Target, a phage tail protein from Methylococcaceae (the sequence may be one domain of it): MTASNQVTGRAKVNAGELGELATEKGATFTEGGDKRNEKPADNGRTYFSKETESPALSIKVLSLPGISEKKLRAIEGATVLFEADNGKRWMLVNAFTKTAKLNVADGAYDVEMSCEIVEEM
Starting binder, a nanobody: QVQLQESGGGLVQAGGSLRLSCVASGRLSSSSTMVWFRQAPGKERKFVAAIDGTKKAYAESVKGRFTISRDNAKNTVHLQMNSLKPEDTAVYYCHSSEFSTSYDYWGKGTQVTVSS

This is the structural model for those sequences.
Amino acid sequence: MTASNQVTGRAKVNAGELGELATEKGATFTEGGDKRNEKPADNGRTYFSKETESPALSIKVLSLPGISEKKLRAIEGATVLFEADNGKRWMLVNAFTKTAKLNVADGAYDVEMSCEIVEEM
Amino acid sequence: QVQLQESGGGLVQAGGSLRLSCVASGRLSSSSTMVWFRQAPGKERKFVAAIDGTKKAYAESVKGRFTISRDNAKNTVHLQMNSLKPEDTAVYYCHSSEFSTSYDYWGKGTQVTVSS
């Protein structure tokens, strides 16, 4: 288990028919990527296997008219620009919802997303 | 405060090229991210390419064929589209995103039609 590479920031999410989602500050993003697991062998050589960790985005979406848990769960093909608090940016291409839950206390949905491609900007 | 105007669309045969331009009327921050989206009839608007400083990103379907570029002195972003395919037929929209303001800006779109 690697230490968390999660960053905190802001996300601008363009979600197809839903348009741009109204999101709160404090979004978090984990870039993911390739990870190598060492495999030593009896012949004195070391081999490795490759493991790809999926990117993960957590956002809070305001519960405005026209937004529902069902619509949020149906998101695919979204485009996300994420800016970390330190100013570093990533573009998330073909983002899709993994989970969406209404947080009654906040009046917002907690939405977890992944994406097909992450580009560091 | 900022208005974006696309130009350069038109009808072209497959295999041809077009160069789209997006001119901003007003001041864009040099830290803004400029994005091209496209929308085919009856489909959702989809990402094509983005430029942020010197860094560029492309949709997989256009990598190697399209090149995004930016001229900050002229407040202009370009999309050079080569080896065009009928699947590239869409209205192309320019978009400006900036985290220092709450406003994003969209252009009105320019039609690109690629005939086979």

Both chains were numbered sequentially as shown, so the nanobody positions follow no antibody scheme. Binding changes were judged by how confidently a structure prediction model scored the interface; structures and outcomes alike were computed, never measured at the bench.

The site lay mostly on target strands, where nonpolar Leu81, Met91 and Val93 sat among charged Arg10, Lys12, Glu20, Arg89 and Glu119. In the starting model, binder Phe99 in CDR3 covered the target's Arg10, Lys12, Leu81, Phe82 and Glu83. Binder Asp52 and Asp104 formed salt bridges with the target's Arg89 and Lys12, and framework Phe37 and Phe47 added nonpolar contact. Each mutant was built on the baseline, the best design so far.

The first mutant carried two substitutions, threonine 33 to tryptophan in CDR1 and serine 97 to isoleucine in CDR3. Thr33 had rested on the target's Leu81 and hydrogen-bonded to its Arg89, while Ser97 only grazed Lys12 and Leu81. The mutant far underperformed the baseline in silico, and the model could not place it confidently. Tryptophan is much bulkier than threonine and may have crowded the site, though the paired change leaves this open.

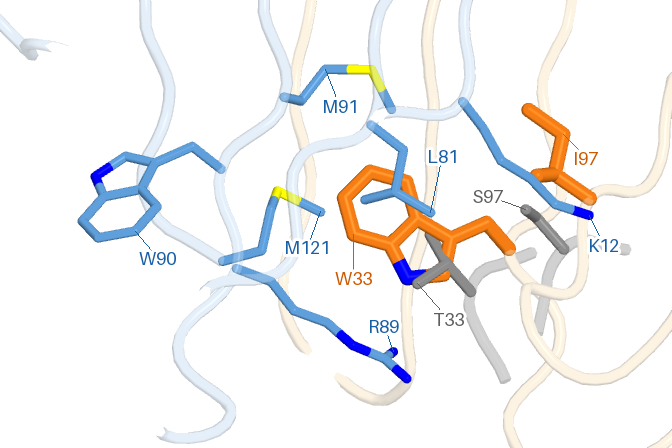
Binder substitutions threonine 33 to tryptophan and serine 97 to isoleucine near target Lys12, Leu81 and Arg89, with old side chains gray, new ones orange and target residues blue. Only one of the repeated predictions is pictured each time, with dashes for its possible hydrogen bonds; the text goes by what most predictions agree on, which may be fewer bonds.

The next mutant combined serine 31 to valine, lysine 55 to leucine and serine 97 to glutamine. Ser31 had given a backbone hydrogen bond to the target's Arg89, Lys55 lay against Met121, and Ser97 made slight contact with Lys12 and Leu81. In silico it underperformed by a wide margin. With no reliable predicted pose, the contacts could not say which substitution mattered.

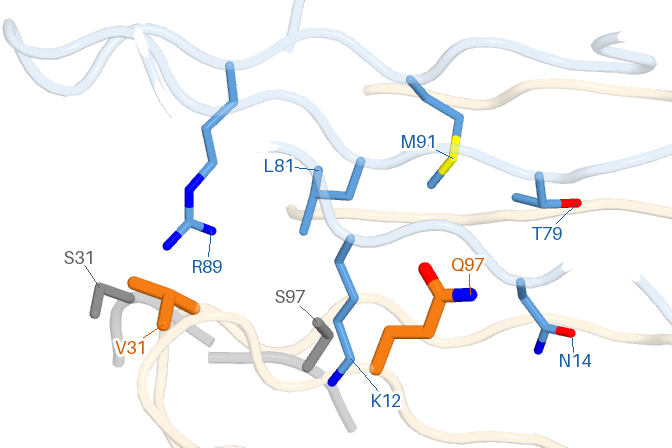
Serine 97 to glutamine and serine 31 to valine in the binder, near target Lys12, Leu81 and Arg89.

Serine 31 to valine was then tried with threonine 101 to asparagine and aspartate 104 to glutamine. Thr101 had just reached the target's Lys12; Asp104 formed a salt bridge with Lys12 but sat near like-charged Glu20. This mutant underperformed the baseline in silico. Val31 kept the backbone bond to Arg89 and Asn101 still only brushed Lys12. Gln104 hydrogen-bonded to Glu20, but, being neutral, could not replace the charge pairing with Lys12, a plausible part of the loss.

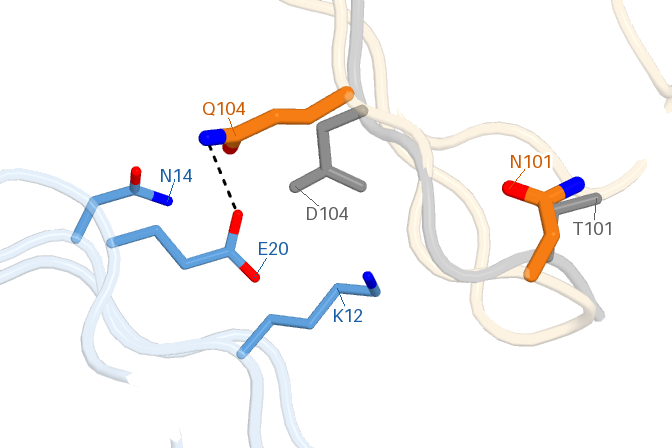
Aspartate 104 to glutamine and threonine 101 to asparagine in the binder, near target Lys12, Asn14 and Glu20.

Three CDR2 substitutions followed: aspartate 52 to glycine, lysine 55 to arginine and alanine 57 to leucine. Asp52 had paired with the target's Arg89 and touched Met121, where Lys55 also sat; Ala57 contacted Glu119 and Met121. The baseline outperformed this mutant in silico. Arg55 gained a salt bridge with Glu119, and Leu57 spread over Met91, Val93, Ile117 and Glu119. Gly52 has no side chain to pair with Arg89, which may have outweighed those gains.

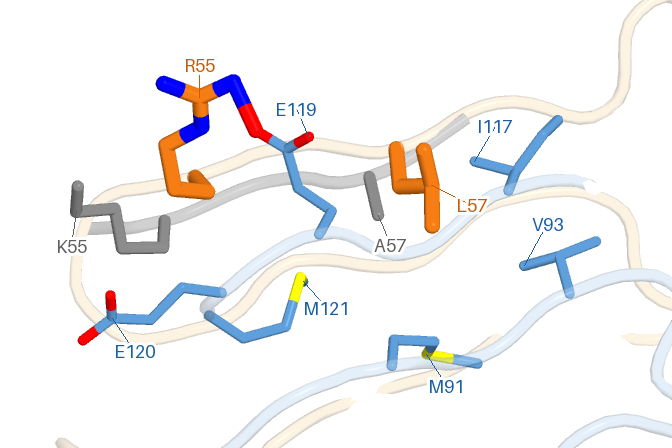
Alanine 57 to leucine and lysine 55 to arginine in the binder, near target Met91, Val93, Glu119 and Met121.

The following mutant joined alanine 57 to valine with serine 102 to aspartate. Ala57 had touched the target's Glu119 and Met121, and Ser102 had grazed Lys12. It outperformed the baseline in silico, so both substitutions were carried forward. Val57 now reached Met91 as well, as did the neighboring Ala50, and the added nonpolar surface probably helped. Asp102 showed no steady contact, so its share remained unclear.

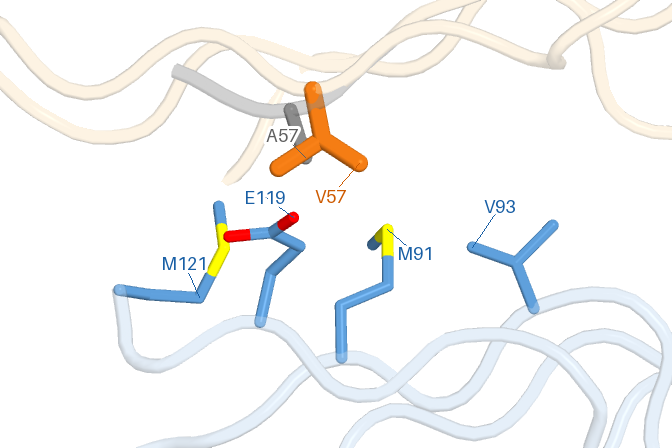
Alanine 57 to valine in the binder, near target Met91, Val93, Glu119 and Met121.

On this new baseline came valine 57 to isoleucine, serine 97 to arginine and aspartate 104 to histidine. Val57 had packed against the target's Met91, Glu119 and Met121, Ser97 now hydrogen-bonded to Lys12, and Asp104 held its salt bridge to Lys12. The mutant underperformed severely in silico, without a dependable pose. Arginine at 97 would bring positive charge toward Lys12, a possible source of repulsion, but the three effects cannot be separated.

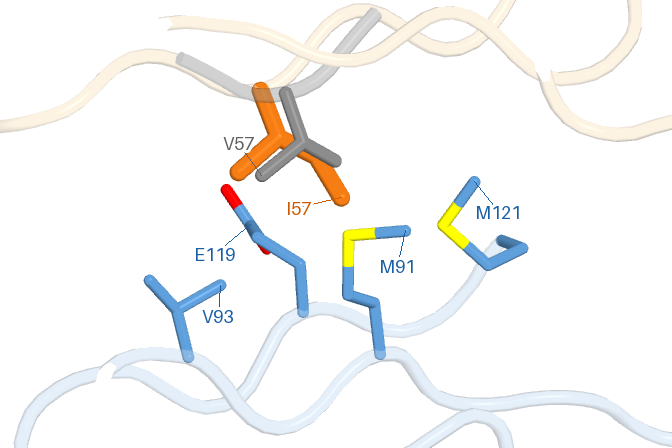
Valine 57 to isoleucine in the binder, near target Met91, Val93, Glu119 and Met121.

Valine 35 to tyrosine and phenylalanine 99 to isoleucine came next. Val35 had barely met the target's Met91, whereas Phe99 covered Arg10, Lys12, Leu81, Phe82 and Glu83 and made a backbone hydrogen bond to Arg10. In silico the pair underperformed. Tyr35 settled against Met91, but Ile99 lost both the backbone bond and the contact with Lys12. Isoleucine lacks phenylalanine's broad aromatic ring, which may explain the poorer coverage.

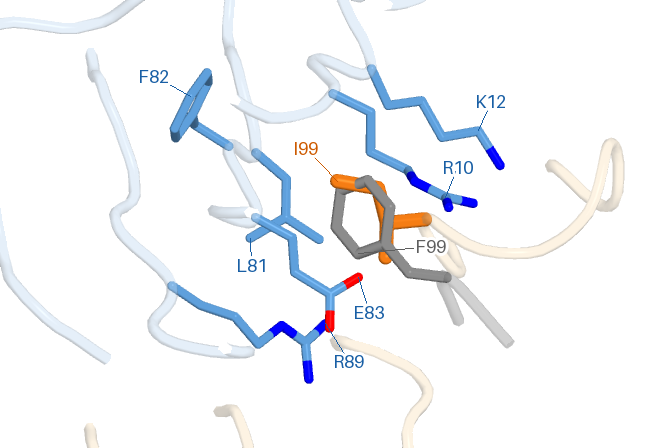
Phenylalanine 99 to isoleucine in the binder, near target Arg10, Lys12, Leu81, Phe82, Glu83 and Arg89.

Another mutant took alanine 50 to leucine, threonine 101 to lysine and aspartate 104 to asparagine. Ala50 had lain on the target's Met91, Thr101 had skimmed Lys12, and Asp104 had paired with Lys12. Its in silico result fell far below the baseline's, and no trustworthy pose emerged. Lys101 adds positive charge near Lys12 just as Asn104 removes a negative one, a combination that looks unfavorable.

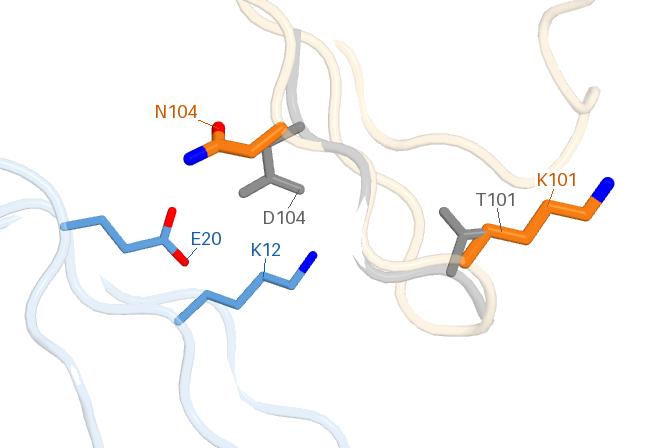
Aspartate 104 to asparagine and threonine 101 to lysine, with the variant laid onto the earlier design's pose, near target Lys12 and Glu20.

Threonine 33 to valine, serine 97 to valine and aspartate 104 to threonine were then introduced together. Thr33 had rested on the target's Leu81, Ser97 had hydrogen-bonded to Lys12, and Asp104 had paired with Lys12 close to Glu20. The mutant far outperformed the baseline in silico, and all three substitutions were kept. Val33 stayed on Leu81, Val97 packed against Lys12 and Leu81, and Thr104 hydrogen-bonded to and packed against Glu20. More nonpolar surface around Leu81 is a reasonable explanation, but the three were never tested apart.

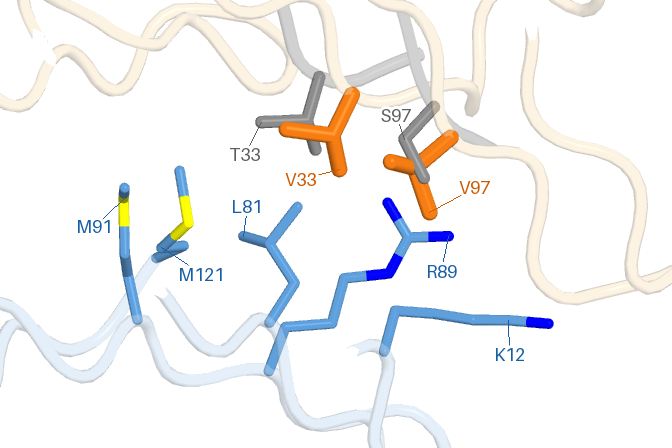
Threonine 33 to valine and serine 97 to valine in the binder, near target Lys12, Leu81, Arg89, Met91 and Met121.

Serine 31 to alanine, valine 33 to lysine and aspartate 52 to asparagine were tested on that design. Ser31 had supplied its backbone bond to the target's Arg89, Val33 its contact with Leu81, and Asp52 its salt bridge to Arg89. The mutant was heavily outperformed by the baseline in silico, and its placement was uncertain. Lys33 would set a charge against nonpolar Leu81, a likely but unisolated problem.

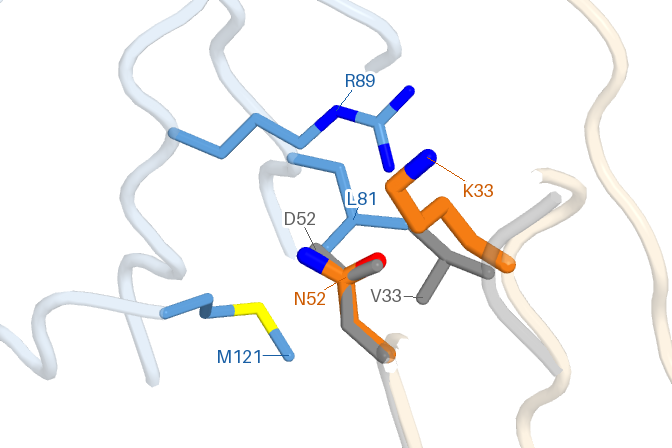
Valine 33 to lysine and aspartate 52 to asparagine, with the variant laid onto the earlier design's pose, near target Leu81, Arg89 and Met121.

Then came valine 57 to histidine with aspartate 102 to valine. Val57 had covered the target's Met91, Glu119 and Met121, and Asp102 now formed a salt bridge with Lys12. In silico this mutant trailed the baseline by a large margin. His57 kept both methionines and hydrogen-bonded to Glu119, but Val102 only brushed Lys12. Uncharged valine cannot pair with that lysine, which may account for some of the drop.

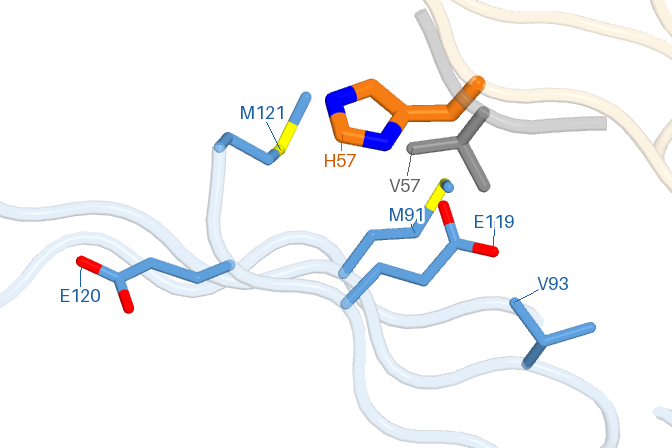
Valine 57 to histidine in the binder, near target Met91, Val93, Glu119 and Met121.

A CDR3 mutant carried valine 97 to isoleucine, glutamate 98 to aspartate and threonine 104 to serine. Val97 had packed on the target's Lys12 and Leu81, Glu98 had no steady contact, and Thr104 both hydrogen-bonded to and packed on Glu20. It underperformed in silico. Ile97 kept its partners and Ser104 kept the hydrogen bond, but not the packing. Serine is smaller than threonine, which fits that loss; Ala50 and Phe99 also gave up contacts.

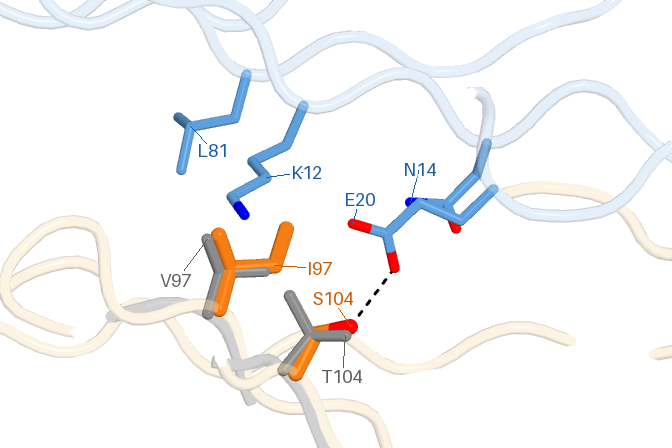
Valine 97 to isoleucine and threonine 104 to serine in the binder, near target Lys12, Asn14, Glu20 and Leu81.

Next, valine 33 to threonine and valine 57 to threonine were joined by aspartate 102 to glutamate. Val33 had sat on the target's Leu81, Val57 on Met91, Glu119 and Met121, and Asp102 had paired with Lys12. The mutant far underperformed in silico. Thr33 held Leu81, but Thr57 kept only Glu119 and Glu102 merely grazed Lys12. Threonine's greater polarity suits the two methionines less well, a possible contributor.

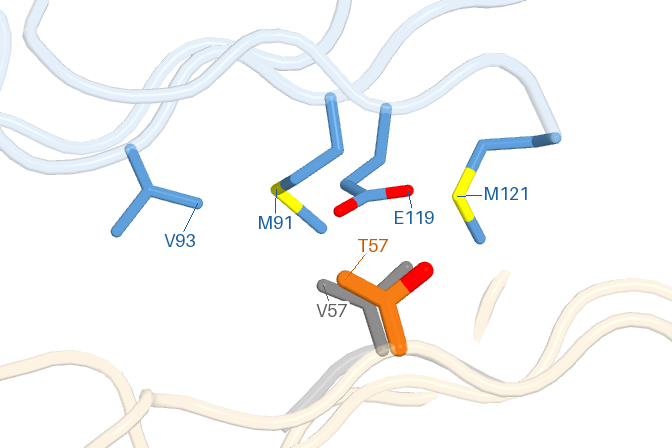
Valine 57 to threonine in the binder, near target Met91, Val93, Glu119 and Met121.

Serine 31 to threonine was paired with valine 97 to leucine. Ser31 had bonded through its backbone to the target's Arg89, and Val97 had packed on Lys12 and Leu81. Against the baseline, the mutant underperformed in silico. Thr31 preserved the backbone bond, while Leu97 held Leu81 but lost Lys12. Leucine's different shape may have disturbed the fit, as Phe47 and Ala50 also lost Met91.

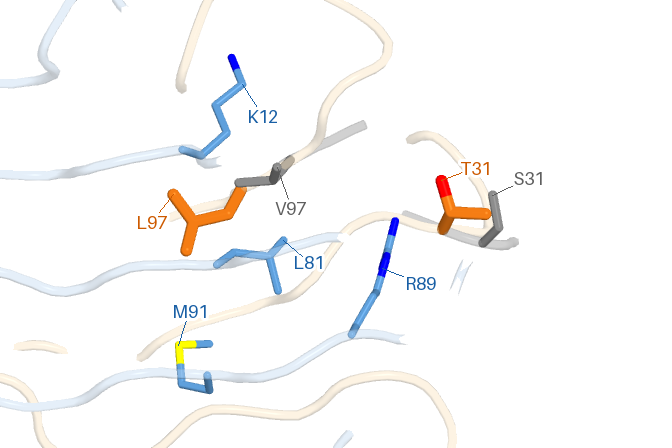
Valine 97 to leucine and serine 31 to threonine in the binder, near target Lys12, Leu81, Arg89 and Met91.

The next set was serine 31 to proline, phenylalanine 99 to tyrosine and threonine 104 to serine. Ser31 had made its backbone bond to the target's Arg89, Phe99 had spanned Arg10 through Arg89, and Thr104 had engaged Glu20. In silico the mutant underperformed by far. Pro31 touched Arg89 without the backbone bond, and Tyr99 kept only Leu81, Glu83 and Arg89. Tyrosine's extra polar group may suit this partly nonpolar patch less well.

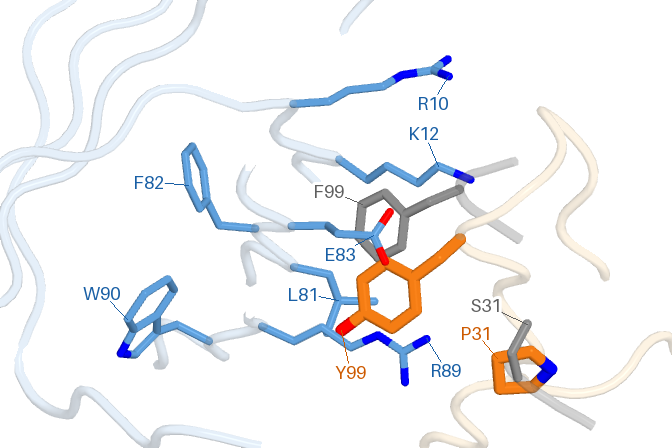
Phenylalanine 99 to tyrosine and serine 31 to proline in the binder, near target Arg10, Lys12, Leu81, Phe82, Glu83 and Arg89.

Serine 30 to aspartate, serine 32 to alanine and serine 100 to aspartate followed. Ser30 and Ser32 had no steady contact, and Ser100 only skimmed the target's Arg10. This mutant underperformed the baseline in silico. Asp100 did form a salt bridge with Arg10, but it also sat near like-charged Glu83, whose repulsion may have offset the gain.

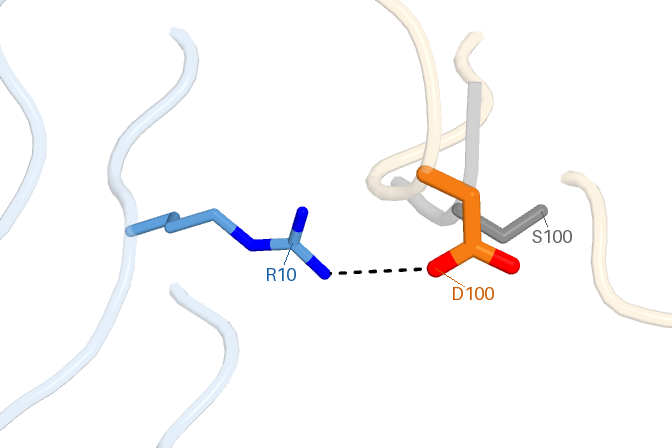
Serine 100 to aspartate in the binder, near target Arg10.

Two CDR2 substitutions, threonine 54 to aspartate and lysine 56 to threonine, changed residues with no steady target contact. The mutant matched the baseline in silico, neither outperforming nor underperforming it clearly, so the baseline stood. Asp54 and Thr56 also stayed clear of the target, which probably explains the small effect.

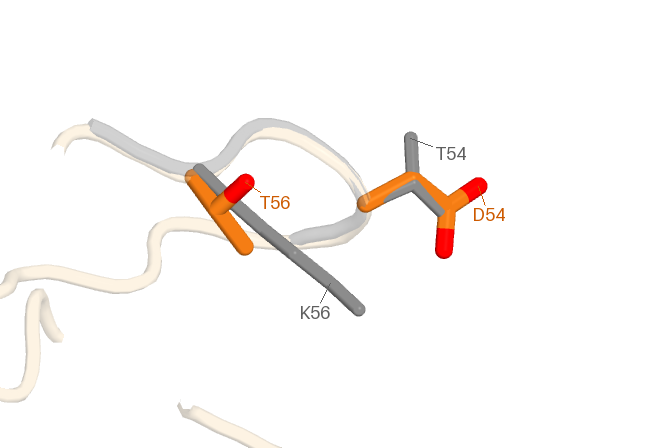
Threonine 54 to aspartate and lysine 56 to threonine in the binder, with no target residue close enough to be drawn.

Serine 31 to threonine returned with valine 35 to phenylalanine. Ser31 had its backbone bond to the target's Arg89, and Val35 only lightly met Leu81. Performance in silico was level with the baseline, which was retained. Thr31 kept the bond, Phe35 packed on Leu81 and Met91, and Lys55 gained a salt bridge with Glu119, but Phe99 lost Arg89. Gains and losses may have roughly cancelled.

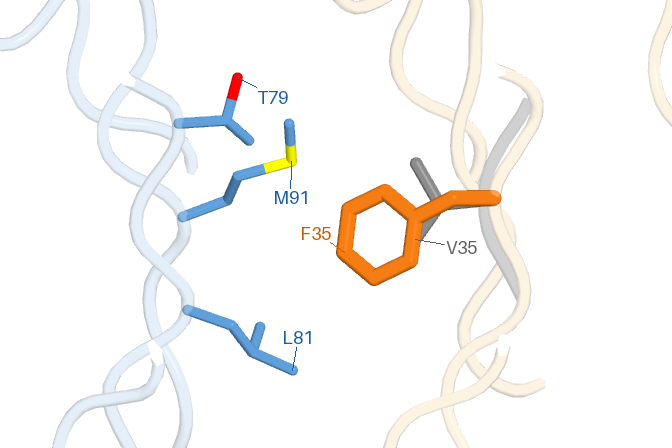
Valine 35 to phenylalanine in the binder, near target Thr79, Leu81 and Met91.

Aspartate 52 to glycine was then combined with threonine 104 to serine. Asp52 had paired with the target's Arg89 and touched Met121, and Thr104 had engaged Glu20. The mutant underperformed in silico. Gly52 only brushed Met91 and Met121, and Ser104 hydrogen-bonded to Asn14 instead of Glu20. Losing the negative charge opposite Arg89 is a likely contributor.

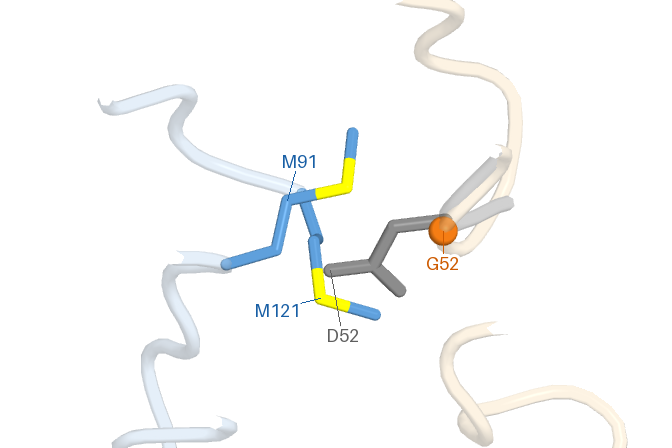
Aspartate 52 to glycine, with the old binder laid onto the new pose, near target Met91 and Met121.

The best design overall was therefore the baseline set by valines 33 and 97 and threonine 104, which also carried valine 57 and aspartate 102. It far outperformed the starting nanobody in silico, with a confidently predicted interface.

Final binder: QVQLQESGGGLVQAGGSLRLSCVASGRLSSSSVMVWFRQAPGKERKFVAAIDGTKKVYAESVKGRFTISRDNAKNTVHLQMNSLKPEDTAVYYCHSVEFSTDYTYWGKGTQVTVSS

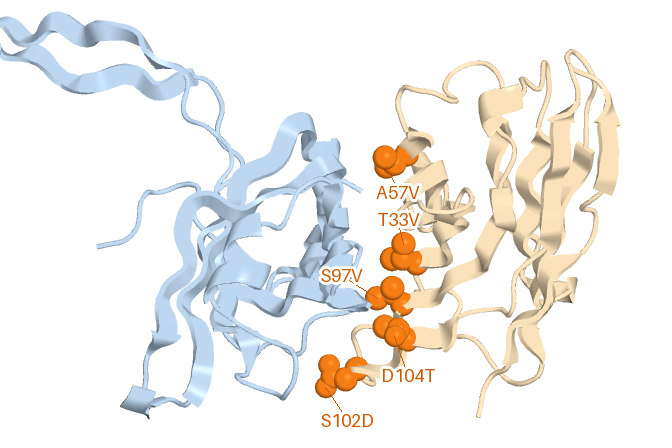
The whole final complex, with the target pale blue, the binder pale orange and the side chains that differ from the start shown as orange spheres.

For this target, the predictions favor compact nonpolar side chains facing Leu81 and Met91: valine at binder positions 33, 57 and 97. Larger, polar or charged replacements there all underperformed, though always alongside other substitutions. Position 99 favors phenylalanine, whose ring spans Arg10 to Arg89; isoleucine and tyrosine both covered less.

Charge should be matched locally. Aspartate 52 faces Arg89, and no mutant lacking it kept pace. Aspartate 102 pairs with Lys12 in the final model, where valine and glutamate made only slight contact. Extra acid near Glu83, or extra base near Lys12, is best avoided. At position 104, threonine meets Glu20 through both a hydrogen bond and packing; serine underperformed each time, but never alone.

Position 31 contributes through its backbone and appears to tolerate threonine, while proline lost that bond. Position 35 accepted phenylalanine without clear benefit, and positions 54 and 56 lie too far from the target to offer much. Framework Phe37, Glu44 and Phe47 also touch the target but were never varied, so their importance remains untested, as does real binding by any of these designs.